The target is the SCP domain-containing protein from Alphaproteobacteria, possibly one domain of a longer chain.

Target sequence: MSPSFRPLVLRCLTAAALLSLCACGDRESVGPEPGQPSFYRSLAAPGARVDAQAARDMISLYRSNNGLSALDVDATLQQAAQAQADAMAAANSLAHDVRGTLDERLTARGMRSARAAENVSAGYHTLAEAFSGWRQSPPHNRNLLMKGATRMGIGAAFAPGTKYKVYWALILAD

Starting nanobody, numbered sequentially along the chain: QVQLVESGGGLVQAGGSLRLSCAASGSTSGINSMGWYRQAPGKQRELVAAIVAGDRINYADSVKGRFTLSRDNAKNTVYLQMNSLKPEDTAVYYCNVDVGGDYWGQGTQVTVSS

This is the structural model for those sequences.
């Protein structure tokens, strides 16, 4: 099963009298489908990556509505979150410490003094689903609303042979 | 501390149907997934079907279209309806629940004769 964003590249040979096929439109739309927000895009696809800026915008708005600071995507946290998602997918294991604890993993990347929190999940195919599920889960929601957080990273990884298929990690830090 | 009670296995002729049931009890708050695996003699345990986050159901390709997984949330029970059974479906079927770790039933034998 592939994600929903395969462009339909249709090369029509001249078979019909009517040229109602908009081949020119197909060439201009070879990239992602216009108008579909990235947070609805399925990440159950090889090489799929979550749109970290869309996640940052969604989570920051949610935090603002709760009187908390907005977040920025941090390059180090982004690498850490993607590495955690990749590790869970490779191990077929949903856990915070597949390749070490959050503190150990951040320390190895040079973030010794940051206070951090992590959400891990599996089974959601889209960012919208994961965000909704996190808000409805008290431990995950507590992490989304971590007081003093200013930075984040978010990763997702597709493992088609597993029961979950898509593994997620979100890290927030001050 | 999750206990799983499985039922519904048995012997059936090819083309027949069986329905497996698994009820989960104990510390069931925060279930990440519920479903079924199977293991044939000399083979590794493989996923059959699981309900995961977002009420999404994932099936092994070999059973898709023939097996249907469903859940009764009020009873923390999952059901596997197995139709159009083939001799290749012969295995011990294990209920699985992931609640911050995997819990397994004792297994129920399904034997499909030709």
């Amino acid at each position: 099963m592939s994600p929903s964003f395969r462009p339909l590249v249709l090369r029509c040979l001249t078979a019909a009298a009517l040229l109602s096929l908009c081949a020119c439109g197909d060439r201009e739309s070879v990239g992602p489908e216009p108008g579909q927000p990235s947070f609805y895009r399925s990440l159950a696809a090889p090489g799929a990556r979550v749109d970290a800026q869309a996640a940052r915008d969604m989570i920051s708005l949610y935090r603002s509505n709760n009187g908390l600071s907005a977040l920025d995507v941090d390059a180090t946290l982004q690498q850490a979150a993607q590495a955690q998602a990749d590790a869970m997918a490779a191990a077929n294991s949903l856990a915070h410490d597949v390749r070490g604890t959050l503190d150990e993993r951040l320390t190895a990347r040079g973030m010794r003094s940051a206070r951090a929190a992590e959400n891990v999940s599996a089974g959601y195919h889209t960012l919208a689903e994961a965000f909704s599920g996190w808000r409805q889960s008290p431990p995950h929601n507590r992490n989304l609303l971590m007081k003093g957080a200013t930075r984040m990273g978010i990763g997702a990884a597709f493992a088609p042979g597993t029961k979950y298929k898509v593994y997620w990690a979100l890290i927030l830090a001050d | 501390q999750v206990q799983l009670v499985e039922s519904g296995g048995g012997l059936v002729q090819a083309g027949g149907s069986l329905r497996l049931s698994c009820a989960a009890s104990g510390s069931t708050s925060g279930i990440n997934s519920m479903g079924w695996y199977r293991q044939a003699p000399g083979k590794q345990r493989e996923l059959v079907a699981a309900i995961v986050a977002g009420d999404r159901i994932n099936y092994a390709d070999s059973v898709k279209g023939r097996f249907t997984l469903s859940r009764d949330n009020a009873k923390n029970t999952v059901y596997l309806q197995m139709n159009s059974l083939k001799p290749e479906d012969t295995a011990v079927y294990y209920c699985n629940v992931d609640v911050g770790g995997d819990y397994w039933g004792q297994g129920t034998q399904v034997t499909v004769s030709s």

A structure prediction model supplies every pose and every binding outcome described here; no assay has measured any of them.

The first design makes three replacements in CDR2 of the starting nanobody: V52I, G54R and N58S. In the baseline, Val52 packs against the target's Gly123 and Tyr164, and Gly54 only grazes its Tyr124. The side chain of Asn58 hydrogen-bonds to the backbone of the target's Lys163 and also rests on Lys165. Versus the baseline, the V52I/G54R/N58S variant is probably the weaker binder, by a wide margin. The model finds no pose it can trust, so the new contacts are unknown. Ile52 is slightly bulkier than valine, Arg54 adds a charge and Ser58 is smaller than asparagine, but the data do not say which of these matters. The baseline stays as it is.

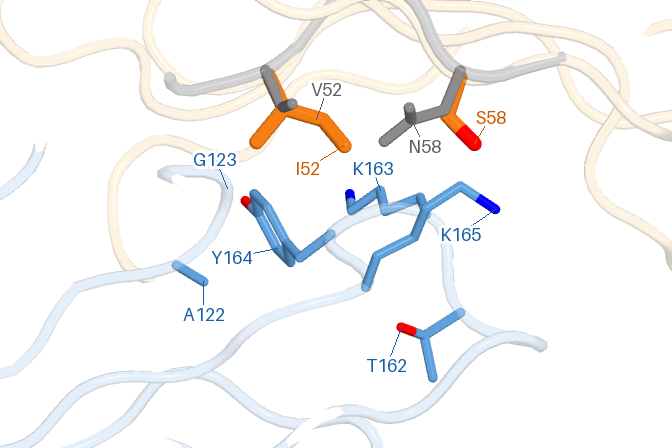
V52I and N58S, with the old side chains in gray, the new ones in orange and target residues including Gly123, Lys163, Tyr164 and Lys165 in blue. The close-ups each come from a single predicted structure, whose polar contacts are dashed; the text goes by what most predictions agree on, which may be fewer bonds.

The next design pairs N32I in CDR1 with A53L in CDR2. The baseline's Asn32 packs on the target's Leu94 and Tyr164, while Ala53 sits against its Gly123 and Tyr124. Regarding the target, the N32I/A53L variant is predicted to be a much worse binder than the baseline. Again no reliable pose emerges from which to read contacts. Both new side chains are nonpolar and larger than alanine, and a likely problem is that Leu53 is too bulky for its spot, though N32I could equally be responsible. Neither replacement is kept.

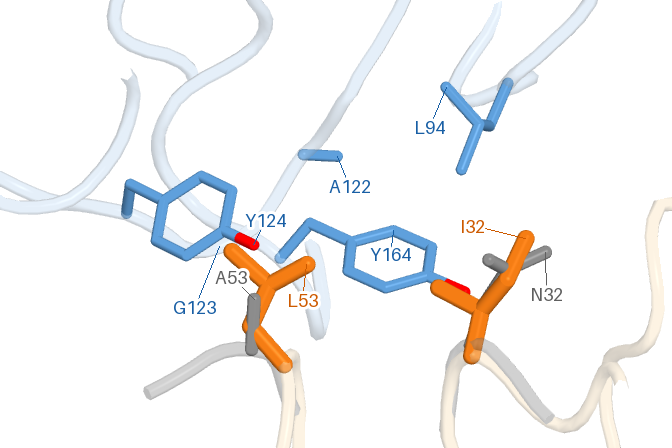
N32I and A53L, with the target's Leu94, Gly123, Tyr124 and Tyr164.

Three replacements come together in the following design: N32D, A53P and N58S. They touch the same places as before: Asn32 against the target's Leu94 and Tyr164, Ala53 against Gly123 and Tyr124, and Asn58 bonded to the Lys163 backbone and resting on Lys165. In the N32D/A53P/N58S variant, recognition of the target is predicted to be better. Pro53 now reaches the target's Ala122, Gly123, Tyr124 and Tyr164. Ser58 keeps the hydrogen bond to the Lys163 backbone and packs on Lys163 itself, while Asp32 keeps only Leu94. There are losses too: Ser33's hydrogen bond to Tyr164, Val52's contact with Gly123, and Asp102's salt bridge with Lys163. The broader nonpolar contact of Pro53 may outweigh them, but the three replacements are not separated. N58S also appears in the first design, so its failure there cannot be blamed on Ser58 alone. All three are carried forward as the new baseline.

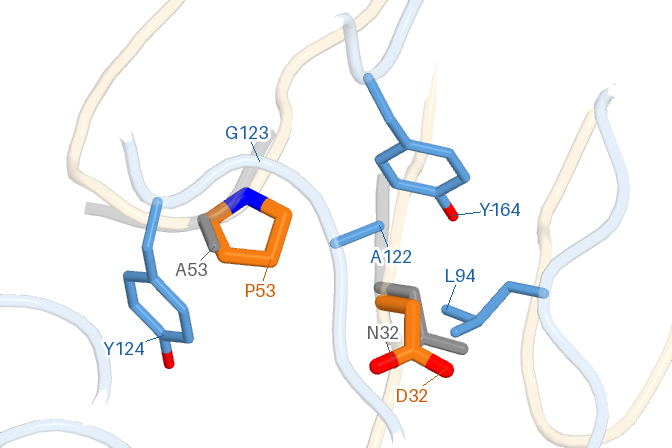
N32D and A53P, with the target's Leu94, Ala122, Gly123, Tyr124 and Tyr164.

S33D in CDR1 and P53E in CDR2 are tried next. In the baseline, Ser33 hydrogen-bonds to the target's Lys163 and packs on Lys163 and Tyr164; Pro53 covers Ala122, Gly123, Tyr124 and Tyr164. Scored by the model, the S33D/P53E variant gets a clear verdict: strongly detrimental to predicted binding. The complex has no dependable pose. An acid at position 33 might be expected to suit a lysine, so charge matching there does not rescue the design. Glu53 puts a charged group where a nonpolar one had been, which is the likelier difficulty. The baseline is unchanged.

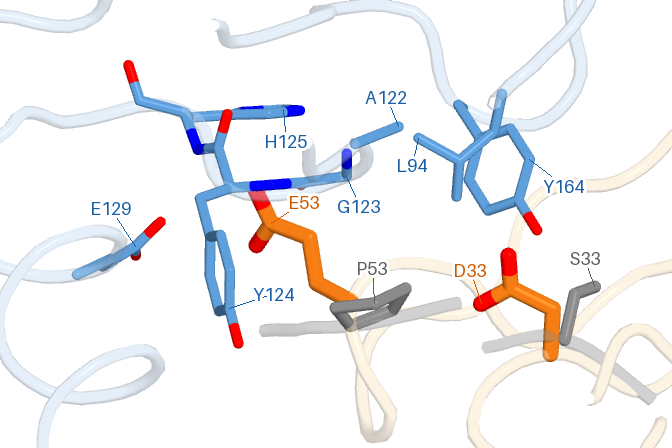
S33D and P53E, with the target's Gly123, Tyr124, His125, Glu129 and Tyr164 among the residues drawn.

Another design combines A50P and R56G in CDR2 with D98G in CDR3. Ala50 makes only a marginal contact with the target's Lys163. Arg56 does much more: it forms a salt bridge with the target's Glu129, and hydrogen-bonds to and packs on His125. Asp98 hydrogen-bonds to the target's Tyr164. Against the target, the A50P/R56G/D98G variant is expected to perform far worse than the baseline. No contacts can be assigned with confidence. Glycine has no side chain to replace either the charge of Arg56 or the polar group of Asp98, which probably accounts for part of the loss. None of the three is adopted.

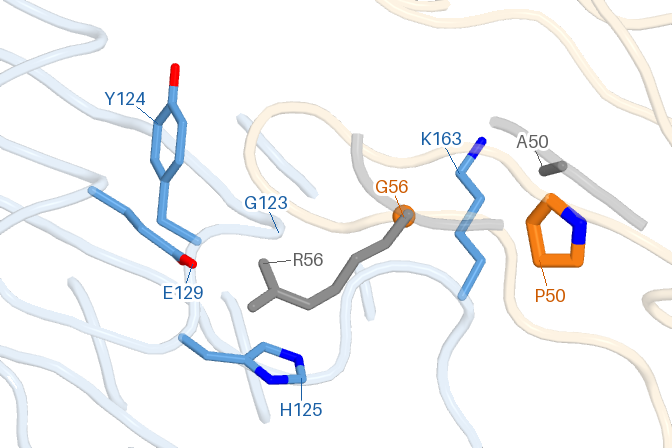
A50P and R56G, with the target's Gly123, Tyr124, His125, Glu129 and Lys163.

R56S is combined with N96Q in the next design. Arg56 still holds the target's Glu129 and His125, and Asn96, in CDR3, hydrogen-bonds to the target's Lys163. Next to the baseline, the R56S/N96Q variant is predicted to bind the target much worse. The prediction does not settle on an interface. Serine is polar but short and uncharged, so it cannot form the salt bridge with Glu129. Gln96 keeps the amide of asparagine on a longer side chain, and its share of the result is unclear. The baseline stands.

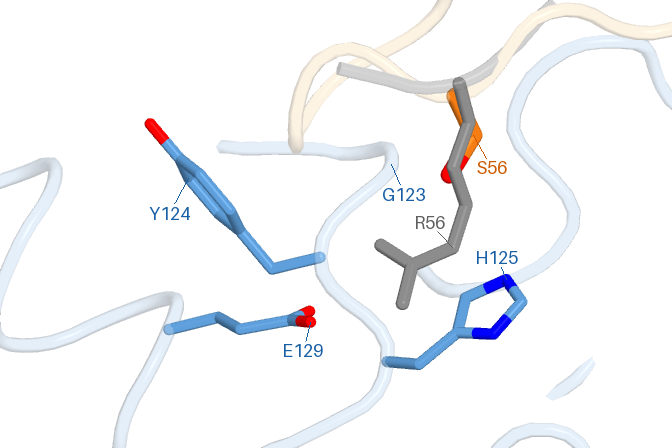
R56S, with the target's Gly123, Tyr124, His125 and Glu129.

The design after that carries P53R, G54Y and D98Y. Pro53 has its four target neighbors, Ala122, Gly123, Tyr124 and Tyr164; Gly54 barely meets Tyr124; Asp98 hydrogen-bonds to Tyr164. Versus the baseline, the P53R/G54Y/D98Y variant is probably the weaker binder, and by a large margin. Its contacts cannot be read reliably. All three new side chains are much larger than those they replace, and crowding is a reasonable guess, with no way to say at which position. The replacements are dropped.

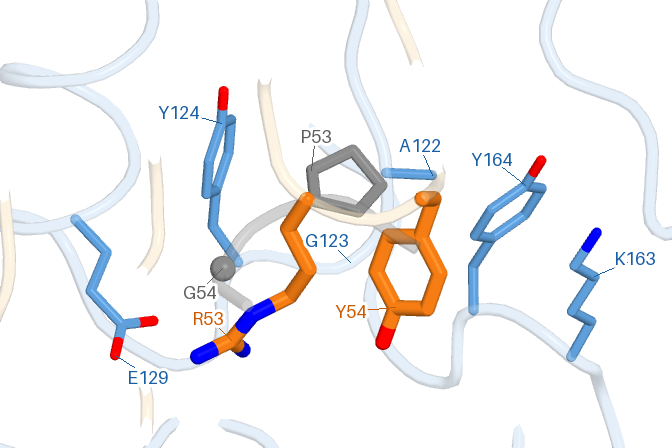
P53R and G54Y, with the target's Ala122, Gly123, Tyr124, Glu129, Lys163 and Tyr164.

D32S and D98F form the next pair. Asp32 packs on the target's Leu94, and Asp98 offers its hydrogen bond to Tyr164. Regarding the target, the D32S/D98F variant is modelled as a much worse binder than the baseline. Where the two loops end up is uncertain. Phe98 is aromatic and might seem a fair partner for a tyrosine, but its side chain cannot hydrogen-bond, so the loss of that polar contact is a plausible cause. Ser32 may also contribute. Both aspartates remain in the baseline.

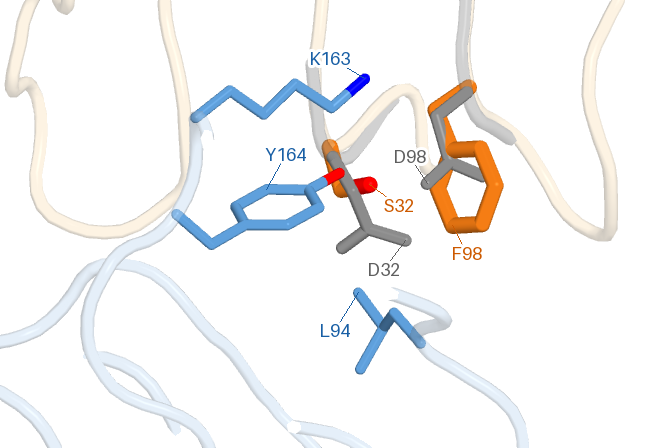
D32S and D98F, with the target's Leu94, Lys163 and Tyr164.

Three positions change in the following design: R56S, S58W and D102Q. Arg56 pairs with the target's Glu129 and His125, Ser58 hydrogen-bonds to the Lys163 backbone and packs on that lysine, and Asp102 in CDR3 has only a faint contact with Lys163. In the R56S/S58W/D102Q variant, recognition of the target is predicted to be far poorer. The model offers no firm pose. Trp58 is very large beside the serine it replaces, and Ser56 again lacks the charge for Glu129; either could explain the drop. The baseline is kept.

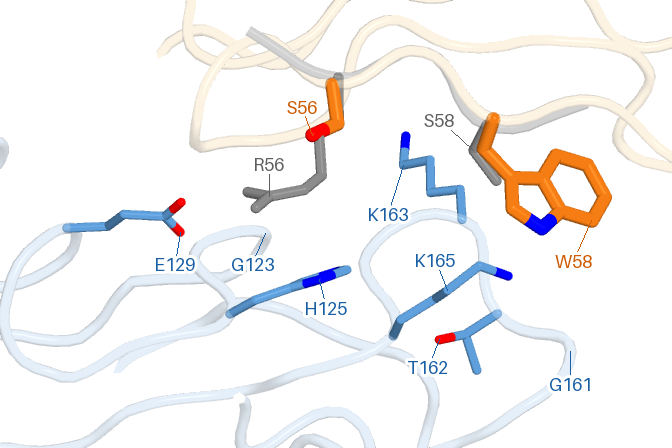
R56S and S58W, with the target's His125, Glu129, Thr162, Lys163 and Lys165 among the residues drawn.

V52L and N96E are tested together. Val52 now packs on the target's Lys163 and Tyr164, and Asn96 hydrogen-bonds to Lys163. Scored by the model, the V52L/N96E variant is judged severely detrimental to predicted binding. No trustworthy contacts replace the old ones. Glu96 brings a negative charge near a lysine, which looks favorable on paper, so charge alone does not explain the result. Glutamate, like the glutamine tried earlier, is longer than asparagine, and that extra length may be what the site refuses. Leu52 is a second candidate. Neither is carried forward.

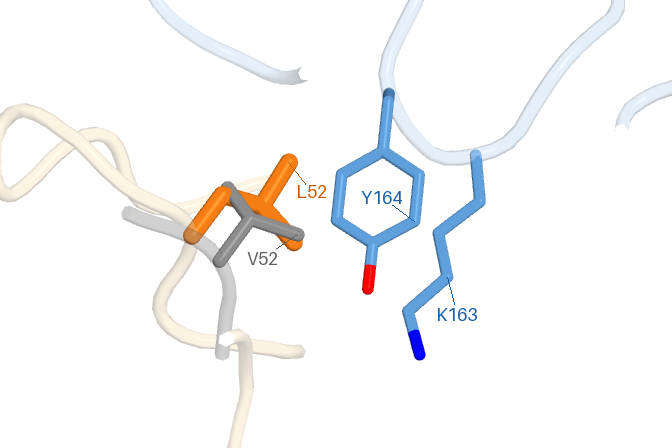
V52L, with the target's Lys163 and Tyr164.

CDR2 alone is altered in the next design, by P53L, R56K and S58Q. Pro53 covers the target's Ala122, Gly123, Tyr124 and Tyr164, Arg56 engages His125 and Glu129, and Ser58 holds the Lys163 backbone. Against the target, the P53L/R56K/S58Q variant is expected to perform far below the baseline. The new interface stays undefined. Lys56 retains the positive charge, so if this position contributes to the loss, charge alone is not enough there. Leu53 and Gln58 are both bulkier than what they replace, and the three effects cannot be told apart. The baseline does not move.

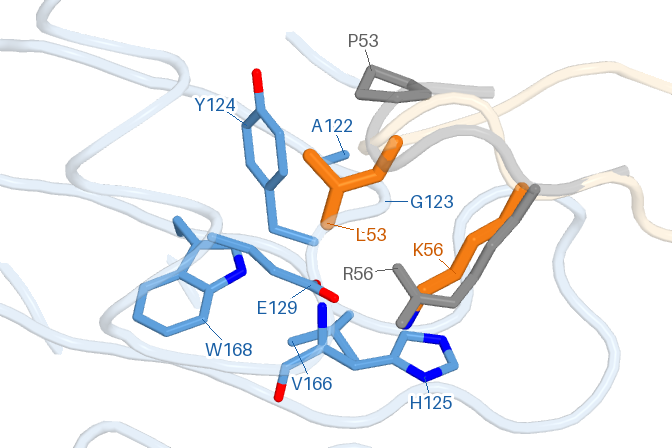
P53L and R56K, with the target's Ala122, Gly123, Tyr124, His125 and Glu129 among the residues drawn.

P53Y and R56S make up the following design, acting on the same proline contacts and on the same arginine pairing with the target's Glu129 and His125. Next to the baseline, the P53Y/R56S variant is predicted to bind the target much worse. Once more there is no secure pose. Tyr53 could in principle stack on the target's tyrosines, yet any such gain does not make up for the pair of changes. The missing charge at position 56 is the simplest reading, not a proven one. Pro53 and Arg56 stay.

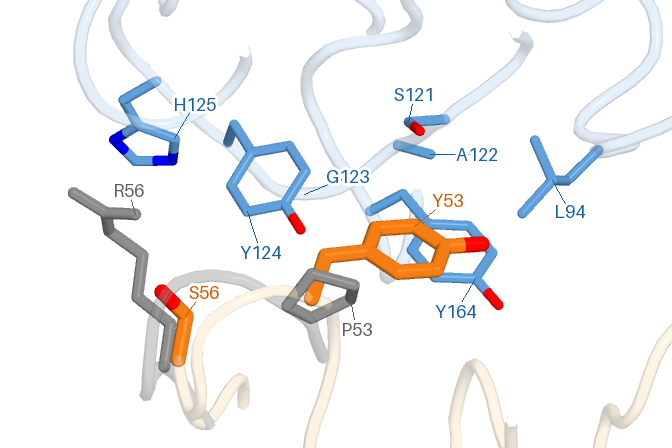
P53Y and R56S, with the target's Ala122, Gly123, Tyr124, His125 and Tyr164 among the residues drawn.

The next design joins S29F in CDR1 with G54R in CDR2. Ser29 has no lasting contact with the target, and Gly54 only brushes Tyr124. Versus the baseline, the S29F/G54R variant is probably the stronger binder. Phe29 packs on the target's Pro138, and Arg54 lies against Glu129. Asp32 regains Tyr164 and Ser33 regains its hydrogen bond to Tyr164, while Pro53 gives up Ala122. The likely reason is that two idle positions now contribute, one with a nonpolar surface and one with a charge opposite to that of Glu129. Their shares are not isolated. G54R also features in the failed first design, so its value may depend on its surroundings. Both replacements join the baseline.

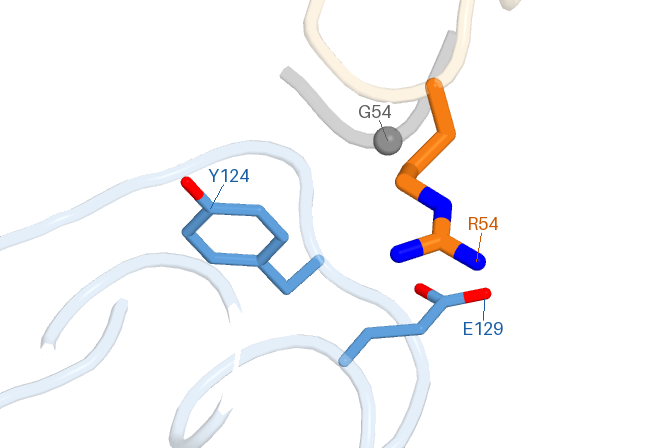
G54R, with the target's Tyr124 and Glu129.

P53S, S58N and G100F follow, the second restoring the starting residue. Pro53 touches the target's Gly123, Tyr124 and Tyr164, Ser58 bonds to the Lys163 backbone and packs on Lys163, and Gly100 in CDR3 has no steady target contact. Regarding the target, the P53S/S58N/G100F variant is predicted to be a much worse binder than the baseline. Its pose is unresolved. Ser53 is smaller and more polar than proline, and Phe100 adds bulk where nothing was touching, but the contacts do not single out a cause. The baseline is retained.

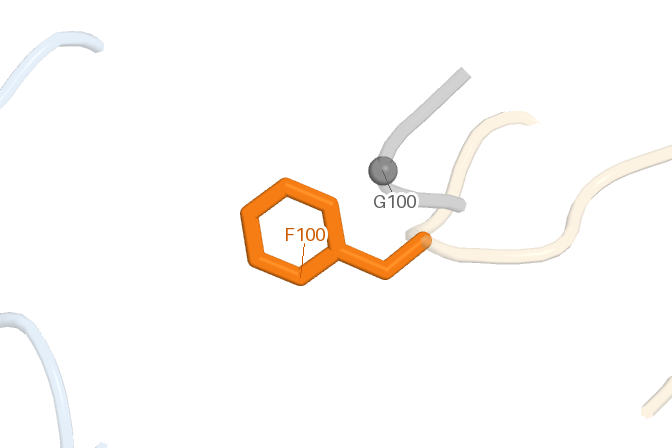
G100F, with no target residue close enough to be drawn.

R56L and D98G are then combined. Arg56 now hydrogen-bonds to the backbone of the target's Gly123 as well as to His125, and keeps its salt bridge with Glu129; Asp98 hydrogen-bonds to Tyr164. In the R56L/D98G variant, recognition of the target is expected to be far poorer. The model cannot place the interface with any assurance. Leucine has bulk but no charge or polar group, and glycine has no side chain to bond with, so both positions probably lose their polar partners. Arg56 and Asp98 are kept.

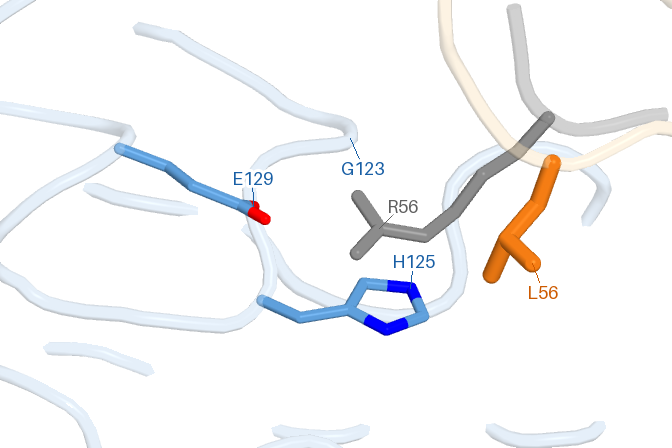
R56L, with the target's Gly123, His125 and Glu129.

F29Y, A50V and P53M are made together. Phe29 packs on the target's Pro138, Ala50 on Lys163, and Pro53 on Gly123, Tyr124 and Tyr164. Scored by the model, the F29Y/A50V/P53M variant is judged heavily detrimental to predicted binding. No contacts can be named for it. These are fairly conservative, mostly nonpolar swaps, and the contacts do not explain so large a drop; extra bulk at 50 or 53 is one possibility. The baseline is left as it was.

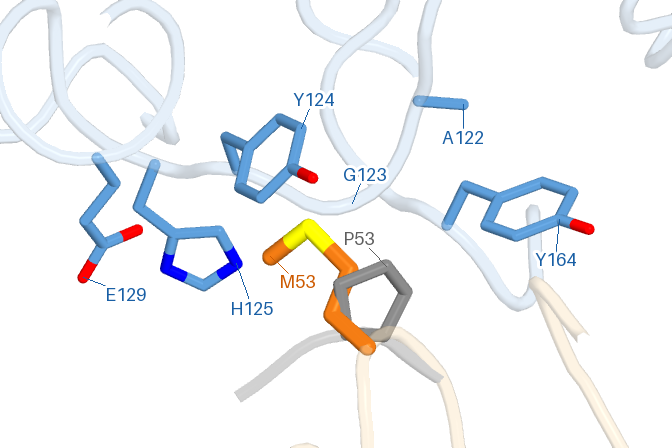
P53M, with the target's Gly123, Tyr124, His125, Glu129 and Tyr164 among the residues drawn.

The best design overall is therefore the baseline carrying S29F, N32D, A53P, G54R and N58S, predicted to bind far better than the starting nanobody.

Best design: QVQLVESGGGLVQAGGSLRLSCAASGSTFGIDSMGWYRQAPGKQRELVAAIVPRDRISYADSVKGRFTLSRDNAKNTVYLQMNSLKPEDTAVYYCNVDVGGDYWGQGTQVTVSS

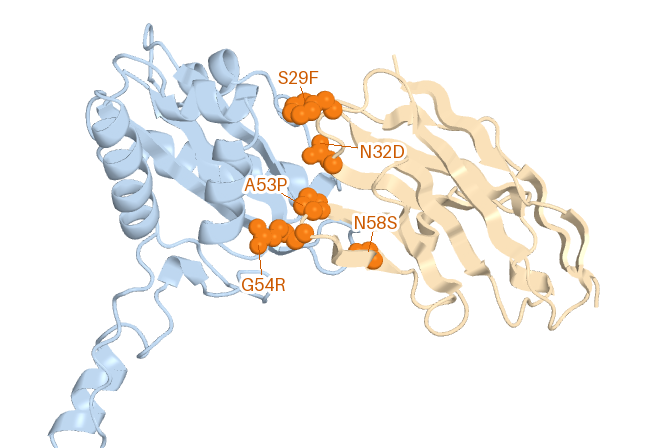
The whole final complex, with the target in pale blue, the binder in pale orange and the side chains that differ from the start as orange spheres.

The predictions favor a binder that meets this target mainly through CDR2, with CDR1 and CDR3 closing around Lys163 and Tyr164. Position 56 wants arginine, for the target's Glu129, His125 and Gly123 backbone: every design that replaces it with glycine, serine, lysine or leucine falls far behind, though always alongside other changes. Position 53 suits a compact nonpolar residue. Proline is the best found, and charged, larger or more polar substitutes all appear in failing designs. Position 58 is best served by a small polar side chain that can reach the Lys163 backbone; serine does well, and asparagine works in the start.

In CDR3, Asp98 and Asn96 are best left alone, as hydrogen-bonding partners for Tyr164 and Lys163. Small residues at 33 and 50 and valine at 52 also look worth keeping, on thinner evidence. Phenylalanine at 29 and arginine at 54 add contacts with Pro138 and Glu129, but only their joint effect is known. What to avoid is added bulk in the tightly packed middle of CDR2, and the loss of polar or charged groups that already have a partner on the target.